# Substitutions in a nanobody designed against an HTH cro/C1-type protein

The target is an HTH cro/C1-type domain-containing protein from Eubacteriales.

Target sequence: MQYMFADNIKQFKEKNNLTFRELAKTLKVSYAILEQLVNKKREKARLDIICRVAEGLDVEIDDLLFTNIYSN

Starting nanobody, numbered sequentially: QVQLQESGGGLVQAGGSLRLSCAASGRTDSIKAMGWFRQAPGKEREFVATISLRSGRTYYTDSVKGRFTISRDNAKNTVYLQMNSLKPDDTAVYYCAASELPAGLLRTESLYDYWGQGTQVTVSS

Predicted complex (target, then binder):
Amino acid sequence: MQYMFADNIKQFKEKNNLTFRELAKTLKVSYAILEQLVNKKREKARLDIICRVAEGLDVEIDDLLFTNIYSN
Amino acid sequence: QVQLQESGGGLVQAGGSLRLSCAASGRTDSIKAMGWFRQAPGKEREFVATISLRSGRTYYTDSVKGRFTISRDNAKNTVYLQMNSLKPDDTAVYYCAASELPAGLLRTESLYDYWGQGTQVTVSS
């Protein structure tokens, strides 16, 4: 089972044509953390960040962490 | 395996209201979100609104916030777009779209798997 957290955030940003500023506002997560995740300088986050991302993307946590949501 | 049929378009005076409907049929159990796009003559098709069928959350483009409301009837697999305070700039063909993606914010065409044929909305001044 592959960890997909950072990849799903990157694809959410790209597929919805969001700037980092829009992404931060949507997910209520700092620009710095999101930039690190999208640029693959960080793969993990605290549970509170994961919950905020799941709510902002409107996805289940299991999908956020372990499903390639935007695979095509 | 999913067909979308829009209805409710027409001609209306500025300041008026219209309600669009989109009925989904076929293998609808895989659909996670439904929404509306619109295309004015000579312009690219643009996002209007979407509703998550999982959470019921709604998302709108800025130019329609406060004037348009997307909603759904789960028993019939139908979504609605209530359009109030219509302006001439709202004149377009409105397309219903549906997505199998589990995410709620889906504001680009590439995120949608199924499309209706469109219904014309014309707002006269």

All structures and outcomes here are computed predictions, not experimental measurements.

## Trial 1: Leu101Trp and Ala103Met

Predicted binding is much weaker than for the starting design, which remains the template. Binder Leu101 and Ala103, both in CDR3, rest against Tyr70 in a target loop. The variant cannot be placed reliably, perhaps because this patch has too little room for two larger side chains.

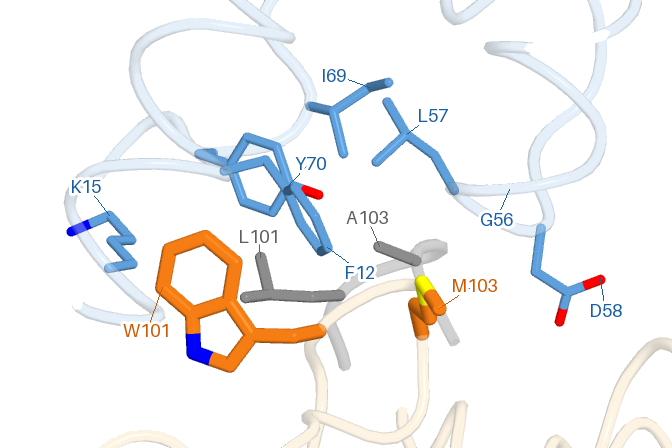
Ala103Met and Leu101Trp near target Ile69 and Tyr70, with old side chains gray, new ones orange and target residues blue. The close-ups each come from a single predicted structure, whose polar contacts are dashed; the text counts only contacts that most of the models share.

## Trial 2: Arg54Gln and Arg107Asn

The calculation strongly disfavors this pair. In the template, CDR2 Arg54 lies along the target's Asp58–Glu60 loop, forming a salt bridge and a backbone hydrogen bond with Asp58. CDR3 Arg107 contacts target Asn16. Both replacements are shorter and neutral, but without a dependable model of the complex, neither can be singled out.

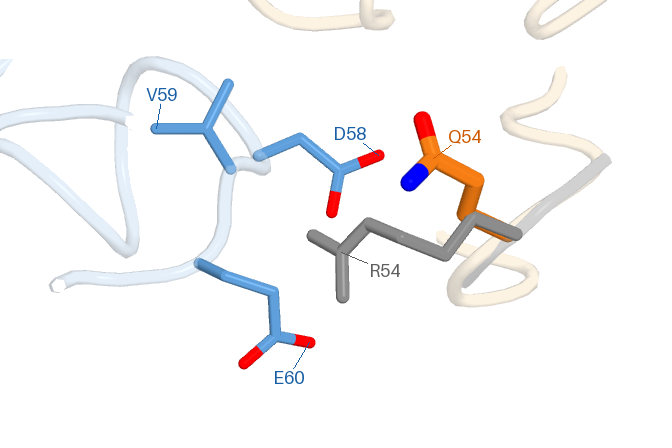
Arg54Gln beside target Asp58, Val59 and Glu60.

## Trial 3: Tyr59Asn and Arg107Ile

These substitutions are expected to reduce affinity. CDR2 Tyr59 only grazes target Asp58, and asparagine makes no lasting contact. Ile107 loses the packing and main-chain hydrogen bond that arginine has with target Asn16. Binder Arg57 gains contact with target Asp58, apparently too little to compensate.

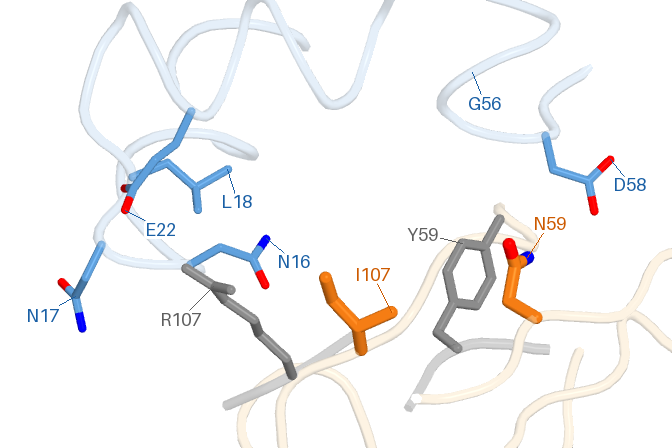
Arg107Ile and Tyr59Asn with target residues including Asn16 and Asp58.

## Trial 4: Gly104Ile and Leu111Met

The pair is predicted to weaken binding sharply. Within CDR3, Gly104 sits lightly against target Leu57 and Asp58, while Leu111 leans on the helical target residue Lys15. No reliable arrangement emerges. A branched side chain may not fit at the glycine, although the methionine could also contribute.

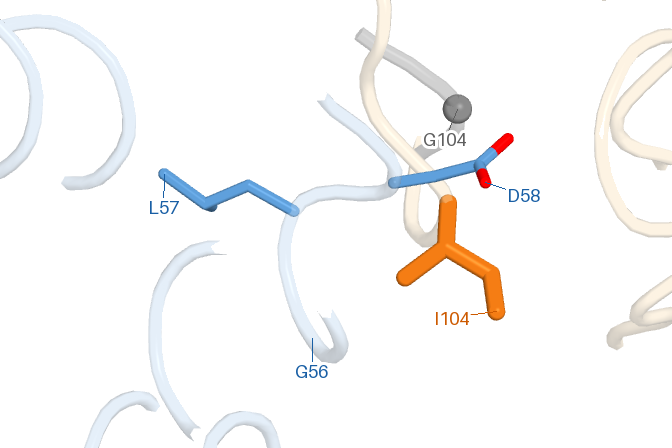
Gly104Ile beside target Gly56, Leu57 and Asp58.

## Trial 5: Gly104Val and Leu106Tyr

Predicted binding is weaker. Val104 loses glycine's slight contact with target Leu57 and Asp58, and Tyr106 loses leucine's with target Asn16. Binder Ala103 moves from target Tyr70 to Leu57, while binder Arg107 and Thr108 give up a hydrogen bond and packing, respectively, at target Asn16. The added bulk seems to displace CDR3.

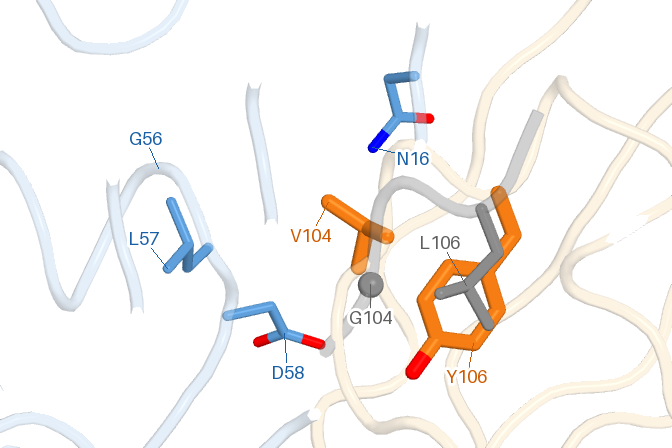
Gly104Val and Leu106Tyr near target Asn16, Leu57 and Asp58.

## Trial 6: Arg54Lys and Leu101Tyr

Predicted binding is essentially unchanged, and the template is kept. Lys54 retains the positive charge but loses arginine's bonds to target Asp58, merely brushing Glu60. Tyr101 meets target Tyr70 as leucine does, and binder Leu105 and Thr108 pick up target Leu18 and Asn17, respectively. The Arg54 salt bridge thus appears dispensable, or its loss is offset.

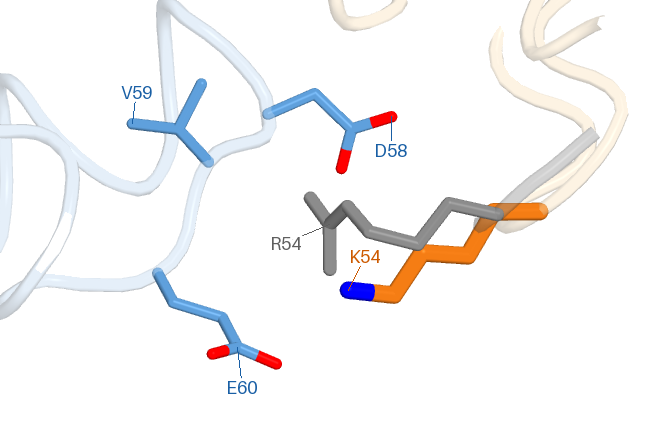
Arg54Lys beside target Asp58, Val59 and Glu60.

## Trial 7: Arg54Asp and Arg57Thr

A large drop in affinity is expected, and the complex is no longer modelled with confidence. The template's two CDR2 arginines bond to target Asp58 and to the backbone of target Glu55. Removing both positive charges and adding a carboxylate probably suits this acidic surface poorly.

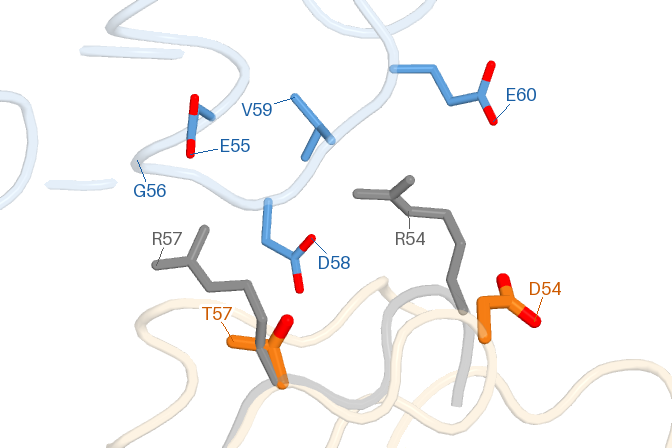
Arg54Asp and Arg57Thr, laid onto the earlier design's pose, near target Glu55, Asp58 and Glu60.

## Trial 8: Ser52Phe and Thr108Leu

This combination is heavily disfavored by the calculation. CDR2 Ser52 hydrogen-bonds to target Asp58, while CDR3 Thr108 bonds to the backbone of target Lys15 and sits against Asn16. The variant has no trustworthy pose, plausibly because larger, nonpolar side chains cannot replace either hydroxyl.

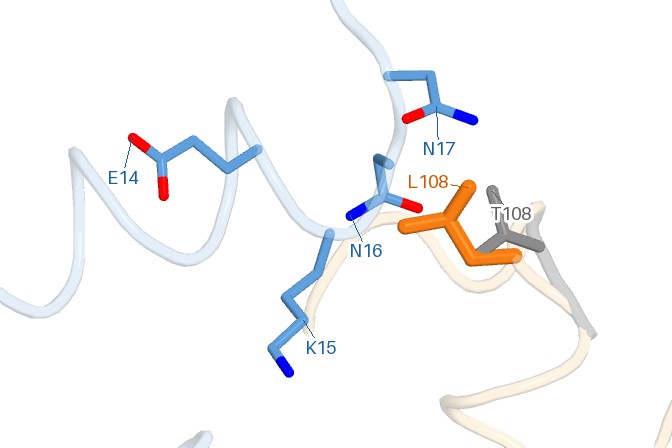
Thr108Leu, laid onto the earlier design's pose, near target Lys15, Asn16 and Asn17.

## Trial 9: Ser55Arg and Leu105Phe

Predicted binding is stronger, and this variant becomes the template. In CDR2, Arg55 replaces serine's hydrogen bond to target Asp58 with a salt bridge. In CDR3, Leu105 contacts only target Phe12, whereas Phe105 also reaches Asn16, Thr26 and Leu57, all in target helices, and bonds backbone to backbone with Leu57. Charge pairing and a better-filled hydrophobic site may both help.

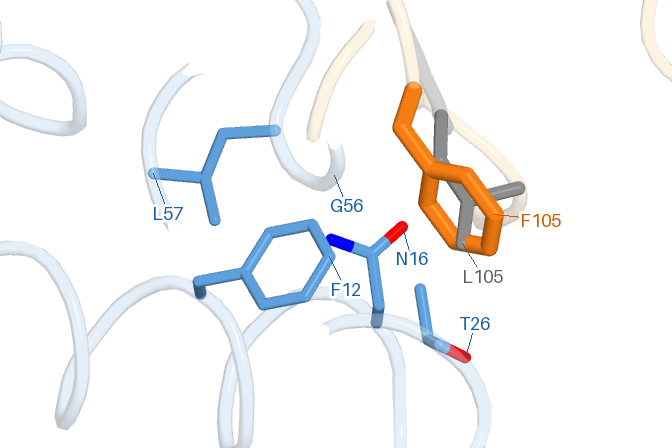
Leu105Phe among target Phe12, Asn16, Thr26 and Leu57.

## Trial 10: Gly104Ser and Thr108Asn

These changes are predicted to weaken binding greatly. In the new template, binder Gly104 forms main-chain hydrogen bonds with target Leu57 and Asp58, and Thr108 lies against target Asn16 and Asn17 while bonding to the Lys15 backbone. The variant's placement is uncertain. Both replacements can hydrogen-bond, so polarity alone seems insufficient.

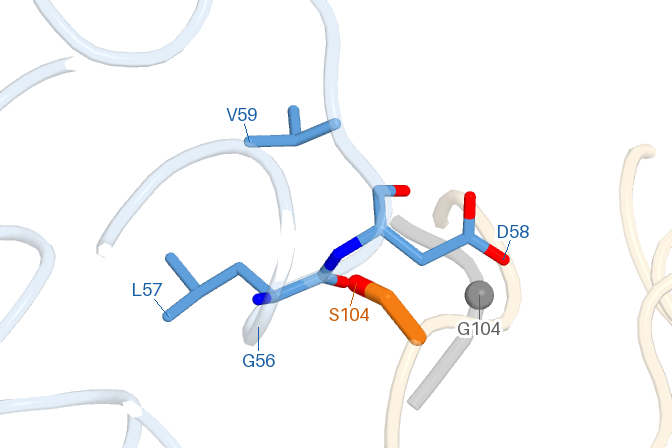
Gly104Ser, laid onto the earlier design's pose, beside target Leu57 and Asp58.

## Trial 11: Gly104Ala and Thr108Glu

Predicted binding is far weaker, with no reliable model of the complex. Even a methyl group at binder position 104 may obstruct the close approach to the backbone of target Leu57 and Asp58. Glutamate, however, also removes the hydroxyl suited to bonding with the target Lys15 backbone, so the cause is unresolved.

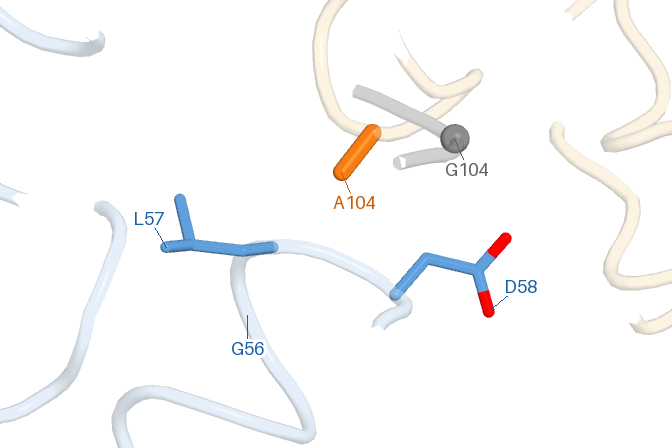
Gly104Ala beside target Gly56, Leu57 and Asp58.

## Trial 12: Ser52Gln and Arg57Ile

The calculation disfavors this pair by a wide margin. Binder Ser52 now only skims target Asp58, but Arg57 lies against that residue and holds target Glu55 through a salt bridge and a backbone hydrogen bond. Isoleucine's side chain can form neither bond, which may explain why no convincing pose is found.

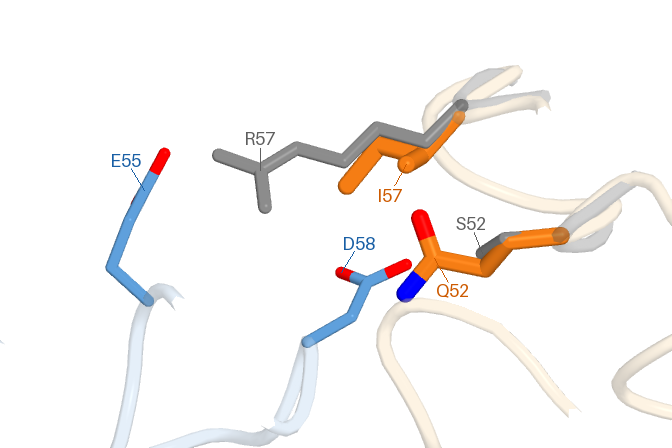
Arg57Ile and Ser52Gln, laid onto the earlier design's pose, near target Glu55 and Asp58.

## Trial 13: Arg107Ile and Ser110Glu

The pair is expected to enhance affinity and is carried forward. In CDR3, Glu110 turns serine's marginal contact with target Lys15 into packing and a salt bridge. Ile107 loses arginine's salt bridge to target Glu22 but keeps the packing and main-chain hydrogen bond at Asn16. Binder Arg54 also leaves target Glu60. Since Arg107Ile accompanies a loss in trial 3, the new charge pair is the likelier contributor, though it is not tested alone.

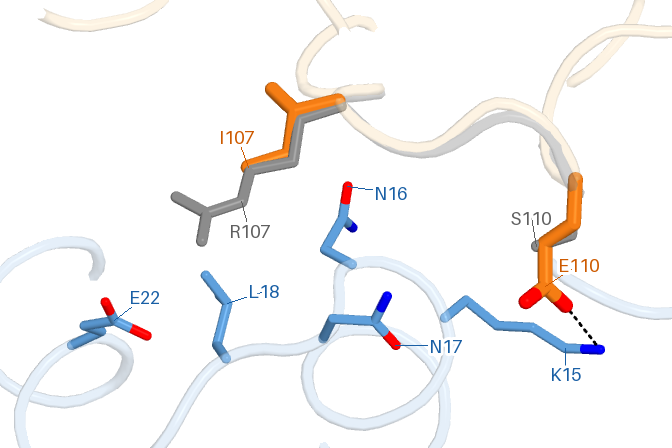
Arg107Ile and Ser110Glu near target Lys15, Asn16 and Glu22.

## Trial 14: Leu106Ile and Glu110Met

Predicted binding becomes much weaker, and the variant lacks a well-defined pose. Binder Leu106 has little contact with target Asn16, whereas Glu110 pairs with target Lys15. Methionine cannot form that salt bridge, and isoleucine's branching might also disturb the CDR3 conformation.

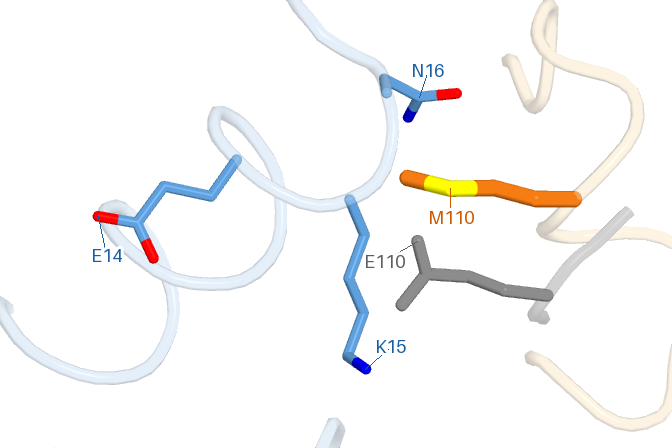
Glu110Met near target Glu14, Lys15 and Asn16.

## Trial 15: Gly104Ile and Ile107Tyr

Affinity is expected to fall steeply. In the template, binder Gly104 bonds to the main chain of target Asp58, and Ile107 sits against target Asn16. The new contacts cannot be assigned reliably. Every variant lacking Gly104 fares worse, suggesting a need for glycine's small size or flexibility, though each carries a second substitution.

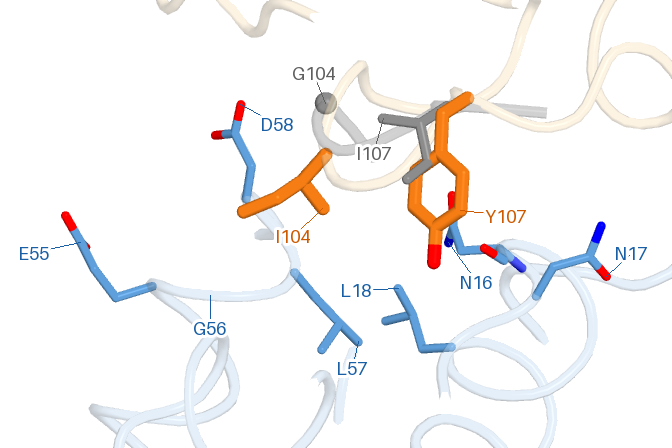
Gly104Ile and Ile107Tyr, laid onto the earlier design's pose, near target Asn16, Leu57 and Asp58.

## Trial 16: Asp29Ser and Thr58Ala

These substitutions are predicted to strengthen binding, and both enter the template. Neither binder position, 29 in CDR1 or 58 in CDR2, touches the target consistently before or after. Elsewhere, binder Ser52 gains a hydrogen bond to target Asp58, and binder Arg55 gains one to its backbone. The effect may be indirect, as contacts at the edited positions do not explain it.

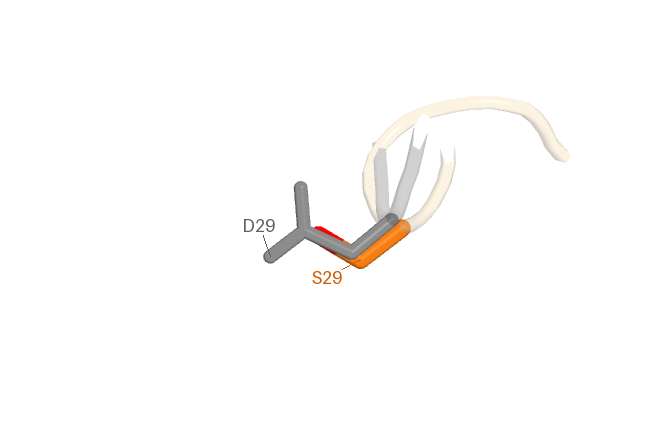
Close-up of Asp29Ser, with no target residue near enough to be drawn.

## Trial 17: Arg57Asn and Leu111Tyr

The calculation strongly disfavors this variant, so the template stands. Binder Arg57 engages target Glu55 and Asp58, and Leu111 lies against target Lys15 and Tyr70. No dependable pose remains. Asparagine lacks arginine's reach and charge, and tyrosine may crowd the leucine's site.

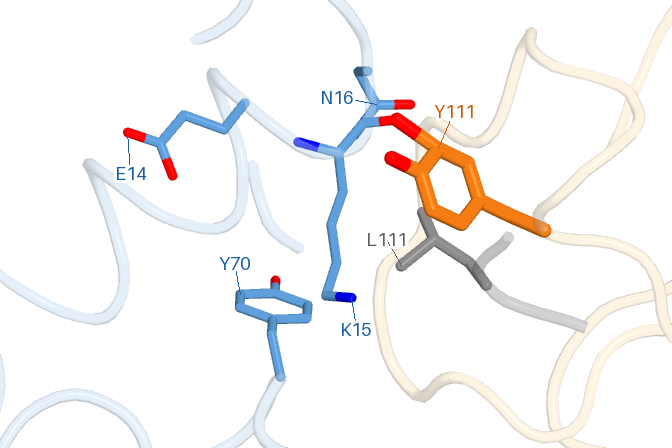
Leu111Tyr near target Lys15 and Tyr70.

## The final design and what the target favors

The best design, from trial 16, carries Asp29Ser, Ser55Arg, Thr58Ala, Leu105Phe, Arg107Ile and Ser110Glu. Its interface is confidently modelled, and its predicted binding is far stronger than that of the starting nanobody.

Final sequence: QVQLQESGGGLVQAGGSLRLSCAASGRTSSIKAMGWFRQAPGKEREFVATISLRRGRAYYTDSVKGRFTISRDNAKNTVYLQMNSLKPDDTAVYYCAASELPAGFLITEELYDYWGQGTQVTVSS

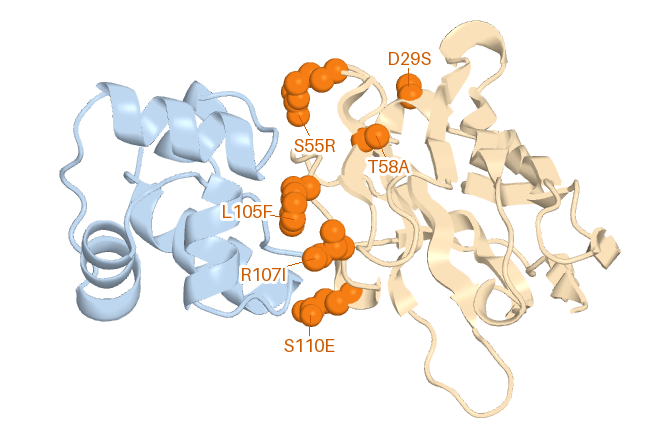
The whole final complex, with the target pale blue, the binder pale orange and side chains that differ from the start as orange spheres.

The predictions favor a CDR2 that offers positive charge and hydrogen-bond donors to the target's acidic Glu55, Asp58 and Glu60. Binder Arg55 and Arg57 supply the salt bridges, while Ser52 and Tyr59 bond to target Asp58. Binder Arg54 is not among the final contacts.

In CDR3, they favor Gly104 against the backbone of target Leu57 and Asp58, followed by aromatic Phe105 among target Phe12, Asn16, Thr26 and Leu57. Binder Ile107 and the small, hydroxyl-bearing Thr108 hold the region around target Asn16, and acidic Glu110 pairs with target Lys15. Nonpolar binder residues Leu101, Pro102, Ala103 and Leu111 cover target Ile69 and Tyr70, with tyrosine apparently tolerated at binder position 101.

The calculations disfavor variants that add a side chain at binder position 104, remove the charge at 57 or 110, enlarge 52 or 103, or replace Thr108 or Leu111. Because all substitutions come in pairs, these single-position preferences remain inferences.